User: My target is an ATP-dependent Clp protease adaptor protein from Planctomycetota: MPSIGVSVTPELETDTETRLAPLFHVVLVDDQEHTYEYVVEMVSKVFRKSSEVSFRHAVEVDGTGRTILQTCALEVAELKRDQVKSYGGDWRLGSVTSMHAELERAE

My starting binder is this nanobody: QVQLVESGGGSVQAGGSLRLSCAASGVLDGLLMLGWFRQAPGKQREFVAAIIIHRGETYYADSVKGRFTITRDNAKNTMYLQMDSLKPEDTAVYYCNALIPVEGLPAIDYWGQGTQVTVSS

The predicted pose of the binder on its target:
Amino acid sequence: MPSIGVSVTPELETDTETRLAPLFHVVLVDDQEHTYEYVVEMVSKVFRKSSEVSFRHAVEVDGTGRTILQTCALEVAELKRDQVKSYGGDWRLGSVTSMHAELERAE
Amino acid sequence: QVQLVESGGGSVQAGGSLRLSCAASGVLDGLLMLGWFRQAPGKQREFVAAIIIHRGETYYADSVKGRFTITRDNAKNTMYLQMDSLKPEDTAVYYCNALIPVEGLPAIDYWGQGTQVTVSS
């Protein structure tokens, strides 16, 4: 034979545990520059939630200062946070800034 | 724990009135919302009315505006739904609902057992 074939038998690395990718909460943070209508609209469009579910998020963020909009893998959570931050202002109040969202590692 | 107990359901002719009550008990710290939902046979549960606790504002589904009135007696932790001008389409099981925050988690809904309202022609 003119050449030696190299056969690499990968050493069996035991996949000792399925390590679930960490999940992150996309957290909407309250402010005084956005209406209930804005929150319902934005949450419905960005997170594809019904008006009733979005209304509950508006109630929660207004009453507690924050609400968890979605829990998902980091890449998706970052996308959703960025979508919240780019949604735009609230014309009803003359606000020009988007609401703030943060990521929080889920336990 | 929060417990919700509805009462006041029954049968009534179209055009009649009923008043539902919901007695809330247990740990109500941070209560965000009290509300009424209803479910007709074969349909999904739908929103009827709510009170936003810290604002005192009320909200109604379009189908009941002007006919239903939600009120709260803070001293008794009791919520009421006055239902006037009832229609056969209002026939459903009516559920009391409370929205309670939980630190570090999404707020939790609590539900009563339901009370039947039947409106006949």

Where do they meet?

Model: On a mostly helical patch of the target, where hydrophobic F55 and V59 lie beside charged R56, E60 and D62, followed by G63 and T64. All three of the binder's CDR loops take part, with some help from its framework. Numbering runs sequentially along each chain, not by an antibody scheme. Every structure and outcome here is predicted rather than measured.

User: What would you expect P106R to do to the strength of binding?

Model: Probably weaken it. P106 in the binder's CDR3 rests against target I68, whereas arginine only grazes target E60 and forms no salt bridge. Losing a hydrophobic contact, and perhaps proline's stiffening of the loop, may be the cost. Proline stays.

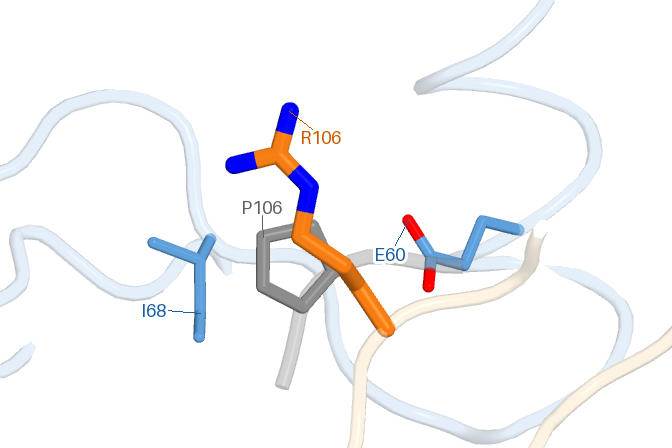
P106R near target E60 and I68, with the old side chain gray, the new one orange and target residues blue. Dashes in these pictures mark polar contacts in a single prediction; the description keeps to bonds found in a majority of the models.

User: Does H54L improve complementarity at the interface?

Model: No, predicted binding is about unchanged. H54 in CDR2 touches target D62 and hydrogen-bonds to it. Leucine keeps the contact without the bond, which suggests that this bond is dispensable. With no gain, the parent sequence keeps histidine.

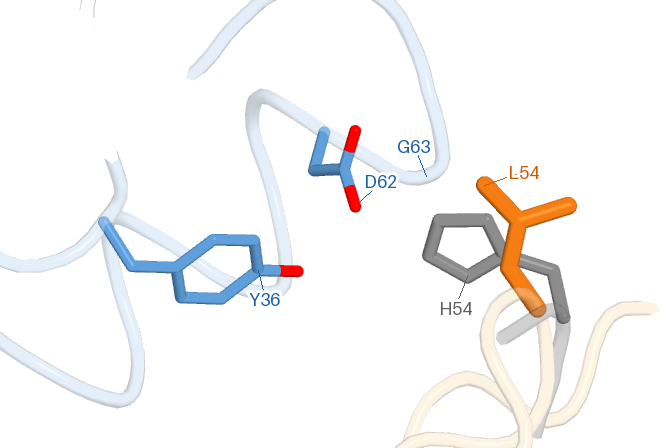
H54L with target Y36, D62 and G63.

User: If we swap in R55I, does the binder hold on any differently?

Model: Yes, it is predicted to hold less well. R55 in CDR2 lies against target D62 and forms a salt bridge with it. The shorter, uncharged isoleucine just brushes target Y36 and D62, so the charge pairing probably matters. Arginine stays.

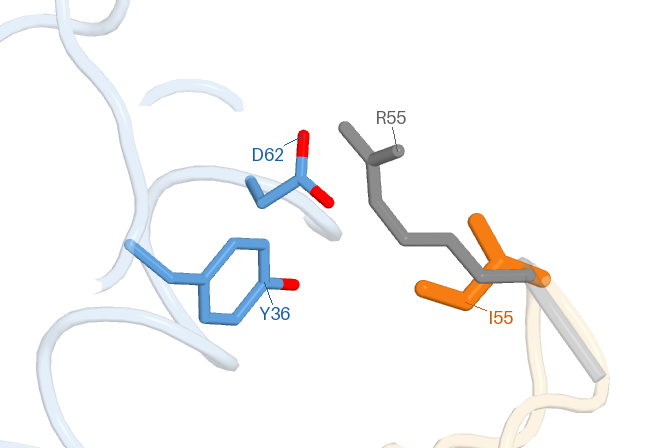
R55I with target Y36 and D62.

User: Does the L32V candidate retain less affinity than the parent sequence?

Model: Yes, its predicted affinity is lower. L32 in CDR1 reaches target E60, G63 and T64, while valine meets V59 instead. Binder G104 gains a backbone hydrogen bond to target H25, but binder I52 loses target F55, and binder A107 loses both its contact and its backbone bond with target E60. The shorter side chain seems to shift the wider interface, and it is not kept.

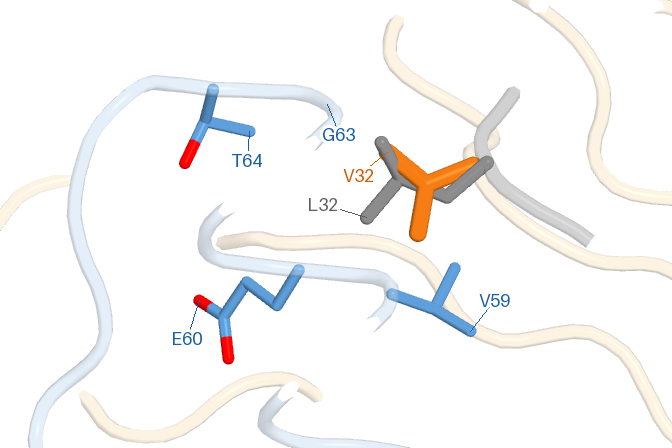
L32V with target V59, E60, G63 and T64.

User: Is P101D something I'd regret ordering, binding-wise?

Model: No, it improves predicted binding and enters the parent sequence. Both residues at this CDR3 position touch target T64, so the differences lie elsewhere. Binder R45 now meets target E52, binder A50 meets target F55, and binder F47 makes a backbone hydrogen bond to target S51, while binder L32 leaves target E60. Replacing proline may let the nanobody settle with more of its framework engaged.

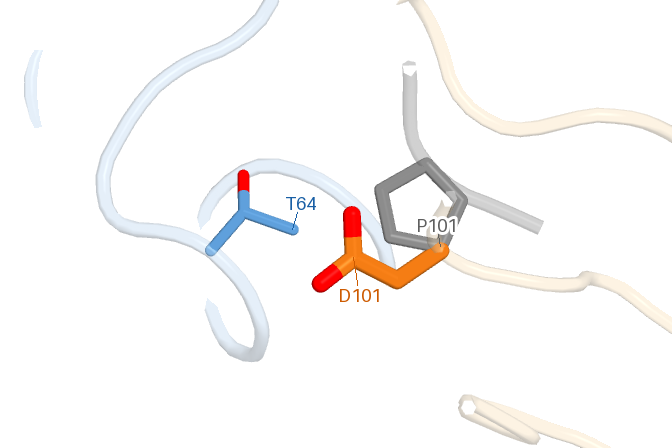
P101D with target T64.

User: What should L32Y do to binding strength, if anything?

Model: Probably weaken it greatly. In the parent sequence, binder L32 sits against target G63 and T64; with tyrosine, no reliable bound arrangement emerges. Glycine has no side chain, so leucine lies close to the helix backbone, where a large aromatic ring may not fit.

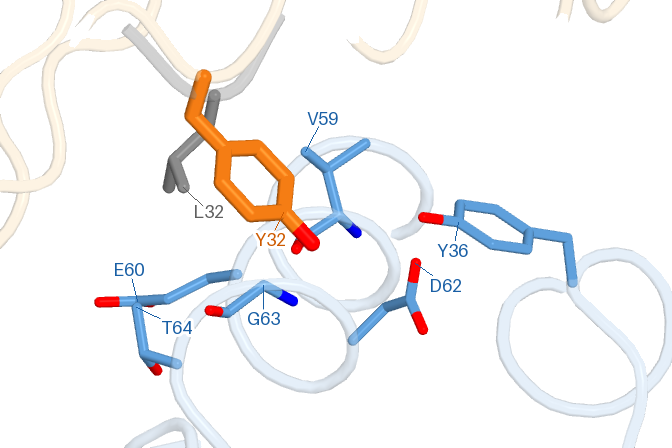
L32Y overlaid on the parent's pose, with target Y36, V59, E60, D62, G63 and T64.

User: Does L32A make for a better fit with the target?

Model: No, modelled binding is far worse. Alanine gives up leucine's contacts with target G63 and T64 and finds no lasting replacement. Binder M33, I52 and H54 also lose their packing against target V59, F55 and D62, respectively. A new salt bridge from binder K65 to target E37 and a hydrogen bond from binder N97 to target R56 do not compensate. Leucine appears to help seat its neighbours, and it stays.

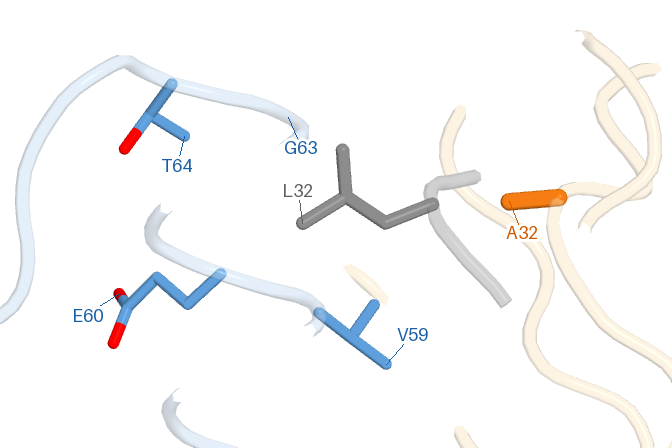
L32A with target V59, E60, G63 and T64.

User: Would A107N change how the binder holds the target?

Model: Yes, its predicted hold loosens. A107 in CDR3 nestles against target E60 and makes a backbone hydrogen bond to it. Asparagine still touches E60 but lacks that bond, possibly because a larger side chain displaces the backbone. Alanine stays.

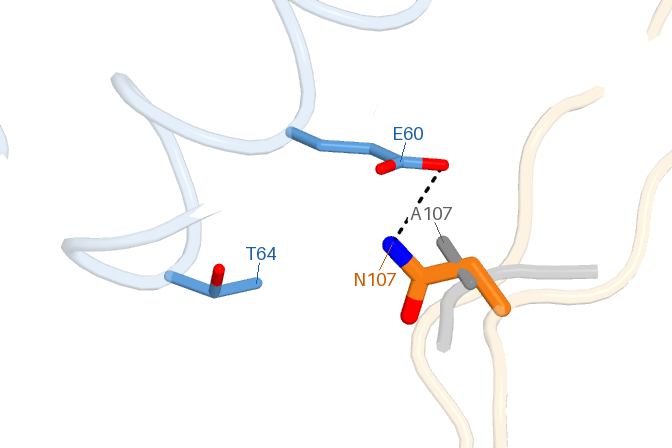
A107N with target E60 and T64.

User: Does D101H leave less affinity than the parent sequence has?

Model: Yes, far less is predicted. Histidine touches target T64 as aspartate does, but the backbone hydrogen bond between binder F47 and target S51 disappears. Added bulk or lost charge in CDR3 may disturb how the framework sits, though the contacts do not fully explain so large a drop.

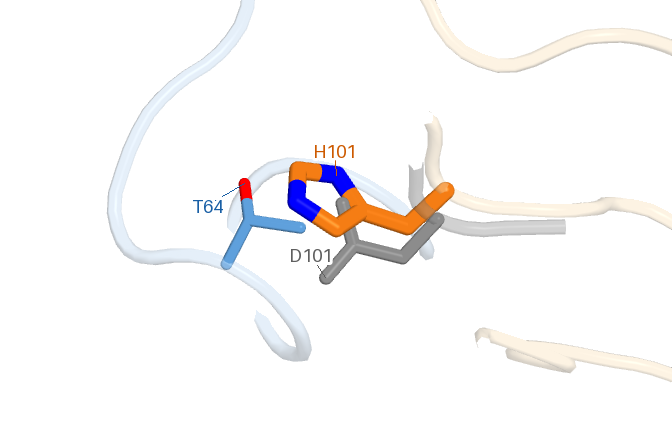
D101H with target T64.

User: Would I regret ordering Y59H?

Model: No, binding is expected to improve, and the mutation is carried forward. Y59 in CDR2 contacts target Y36, E37 and F55, with a hydrogen bond to E37. Histidine keeps only the two aromatic partners. A smaller ring may sit more comfortably against them, but the contacts alone do not account for the gain.

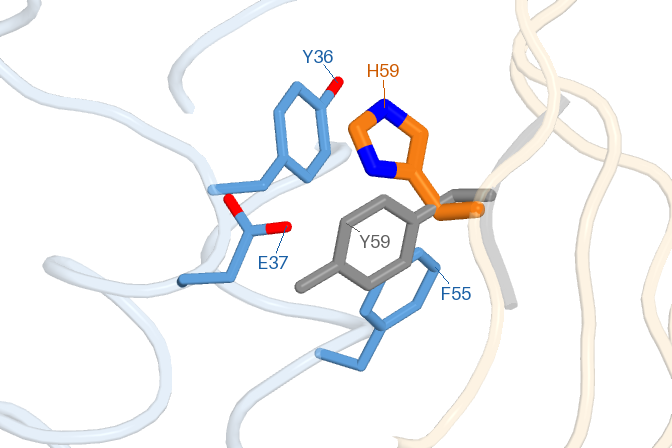
Y59H with target Y36, E37 and F55.

User: What effect on binding would you expect from D109S?

Model: It probably strengthens it, so serine joins the parent sequence. At this CDR3 position, a salt bridge to target R56 becomes a hydrogen bond, and binder framework residue W111 comes to lie against R56. Binder H54 loses target G63, and binder A107 loses a backbone bond to R56. The small serine may leave room for tryptophan to pack against the arginine while still giving it a polar partner.

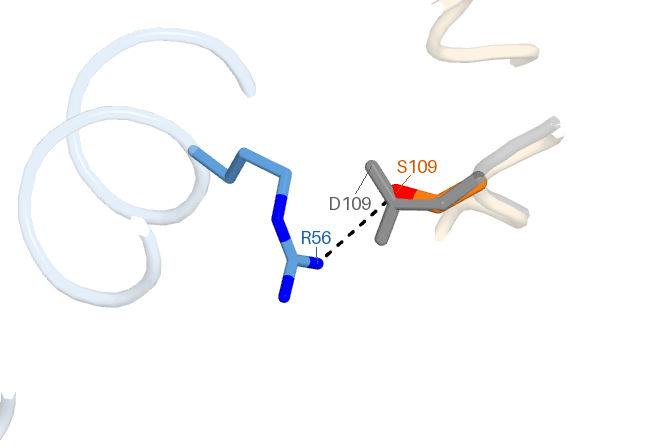
D109S with target R56.

User: Does I52Y improve complementarity with the target?

Model: No, predicted binding worsens sharply. I52 in CDR2 fits against target Y36 and F55, and the tyrosine candidate cannot be placed on the target with confidence. Binder H59 already shares those two rings, so there may be too little space for another. Isoleucine stays.

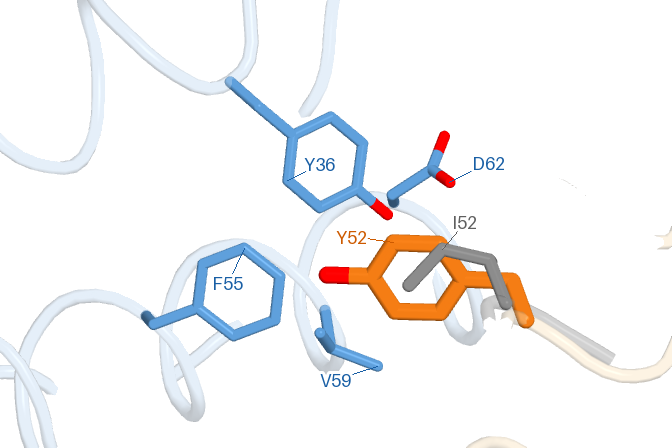
I52Y overlaid on the parent's pose, with target Y36, F55, V59 and D62.

User: If we put L32V into the current parent sequence, does its hold change?

Model: Yes, it is predicted to lose much of its hold. Binder L32 now touches only target G63, yet shortening it to valine leaves no dependable model of the complex. Leucine's reach seems to matter more than its modest contact suggests.

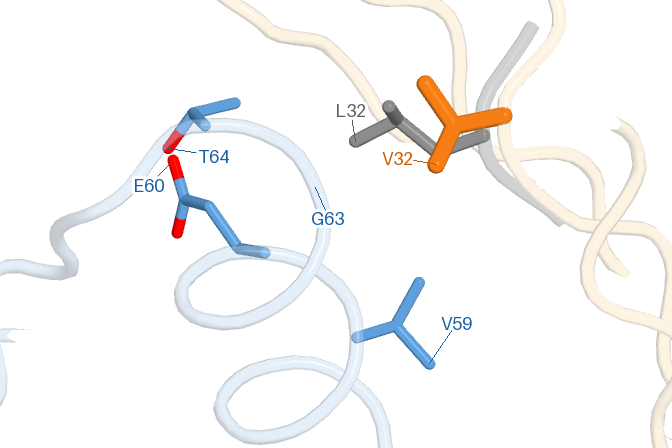
L32V overlaid on the parent's pose, with target V59, E60, G63 and T64.

User: Does the S109I candidate retain less affinity than the parent sequence?

Model: Yes, computed affinity falls. Isoleucine touches target R56 but cannot make serine's side-chain hydrogen bond, and binder W111 loses its contact with R56. That fits the idea that a small polar residue suits this spot. Serine stays.

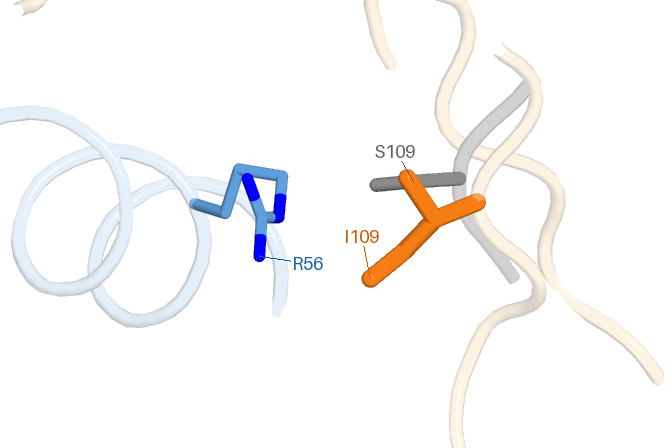
S109I with target R56.

User: Is M33T an order I'd regret?

Model: Probably, as predicted binding gets much worse. M33 in CDR1 spans target F55 and V59, and with threonine there is no convincing bound structure. A short, polar side chain likely cannot cover this hydrophobic patch as the long methionine does.

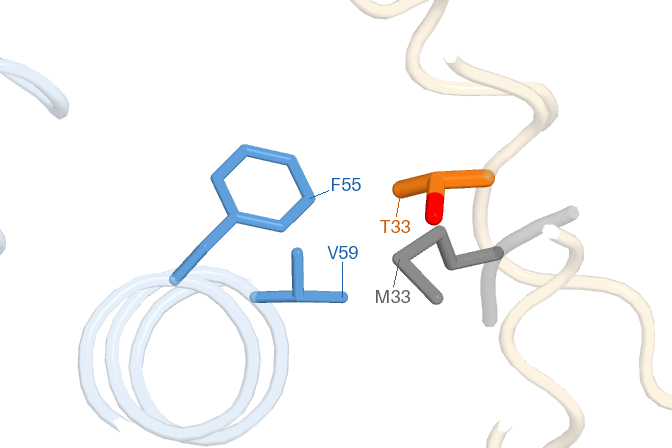
M33T with target F55 and V59.

User: What would L32E do to the strength of binding?

Model: Probably weaken it severely. Binder L32 rests on target G63, whereas the glutamate candidate has no well-defined placement. It would bring a negative charge near target E60 and D62, so repulsion may add to the loss of hydrophobic contact.

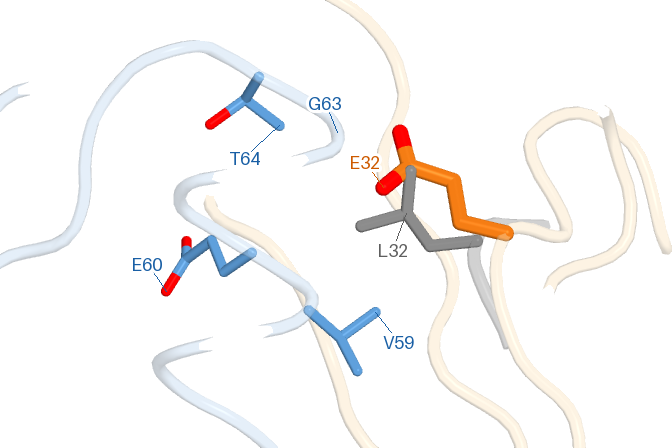
L32E overlaid on the parent's pose, with target V59, E60, G63 and T64.

User: Does A107N improve the interface of the parent sequence as it now stands?

Model: No, predicted binding is far worse. Asparagine touches target E60 and hydrogen-bonds to it, but alanine's backbone bond is gone, and binder W111 comes away from target R56. Both A107N candidates lose that backbone bond, suggesting that a different bond to E60 is no substitute.

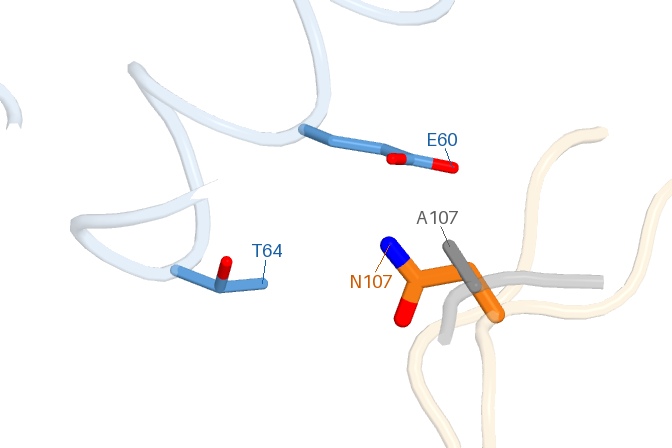
A107N with target E60 and T64.

User: With L32S swapped in, does the binder hold on any differently?

Model: Yes, its modelled hold is much weaker. Where binder L32 lies against target G63, serine leaves the whole docking uncertain. It probably lacks both the length and the nonpolar surface needed here.

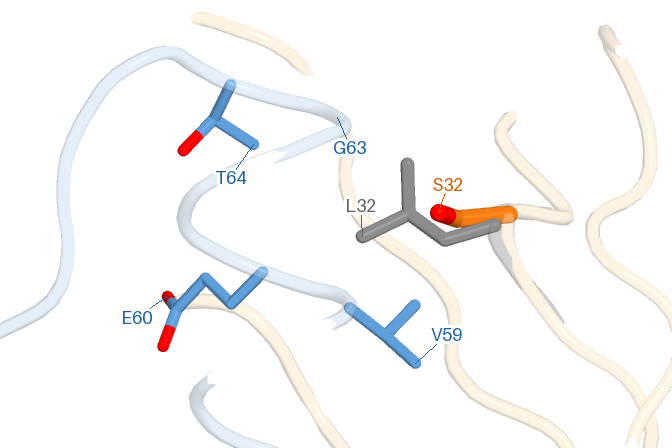
L32S overlaid on the parent's pose, with target V59, E60, G63 and T64.

User: Does M33F have less affinity than the parent sequence?

Model: Yes, much less is expected. Binder M33 lies across target F55 and V59, but phenylalanine yields no trustworthy complex. Since threonine also fares badly, the position seems to need methionine's length and flexibility as well as its hydrophobic character.

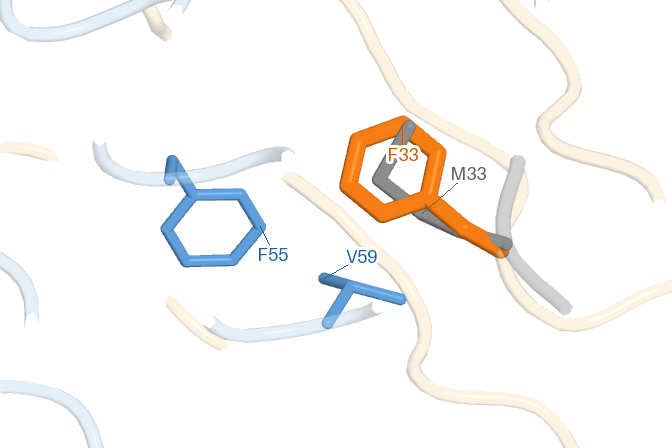
M33F with target F55 and V59.

User: Which candidate comes out best overall?

Model: The one carrying Y59H+P101D+D109S. It is predicted to bind far better than the starting nanobody, and its interface is modelled with confidence.

Its sequence is: QVQLVESGGGSVQAGGSLRLSCAASGVLDGLLMLGWFRQAPGKQREFVAAIIIHRGETHYADSVKGRFTITRDNAKNTMYLQMDSLKPEDTAVYYCNALIDVEGLPAISYWGQGTQVTVSS

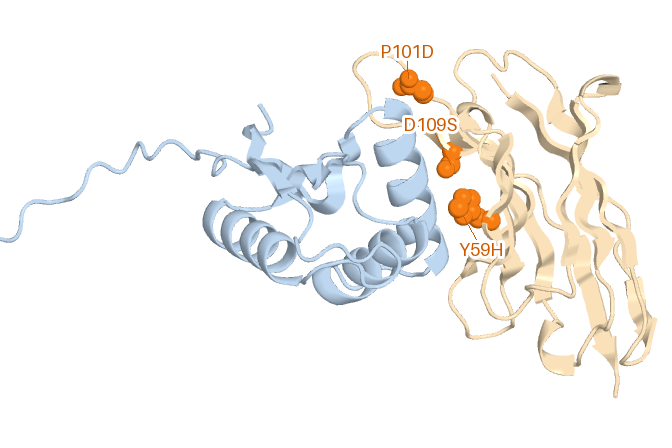
The whole final complex, with the target pale blue, the binder pale orange and the side chains of Y59H+P101D+D109S as orange spheres.

User: What does this target want from a binder?

Model: The predictions favor closely fitted cover for target Y36, F55 and V59. The binder supplies it with flexible M33, aliphatic I52 and the compact ring of H59, supported by F47, A50 and L99, which are not varied here. Against target G63, they favor leucine at binder position 32 over valine, alanine, serine, glutamate and tyrosine.

Around that core, they favor a positive residue at binder position 55 for target D62, while the hydrogen bond from binder H54 appears optional. Alanine at binder position 107 preserves a backbone bond to target E60, and a small polar serine at 109 shares target R56 with binder W111. Aspartate is preferred to proline or histidine at binder position 101, where it goes with framework contacts to target S51 and E52.

They argue against resizing binder L32 or M33, putting tyrosine at 52 or asparagine at 107, replacing R55 or S109 with isoleucine, and trading P106 for arginine. Nor do they reward polar bonds for their own sake: Y59H gives up a hydrogen bond and D109S a salt bridge, and both improve predicted binding.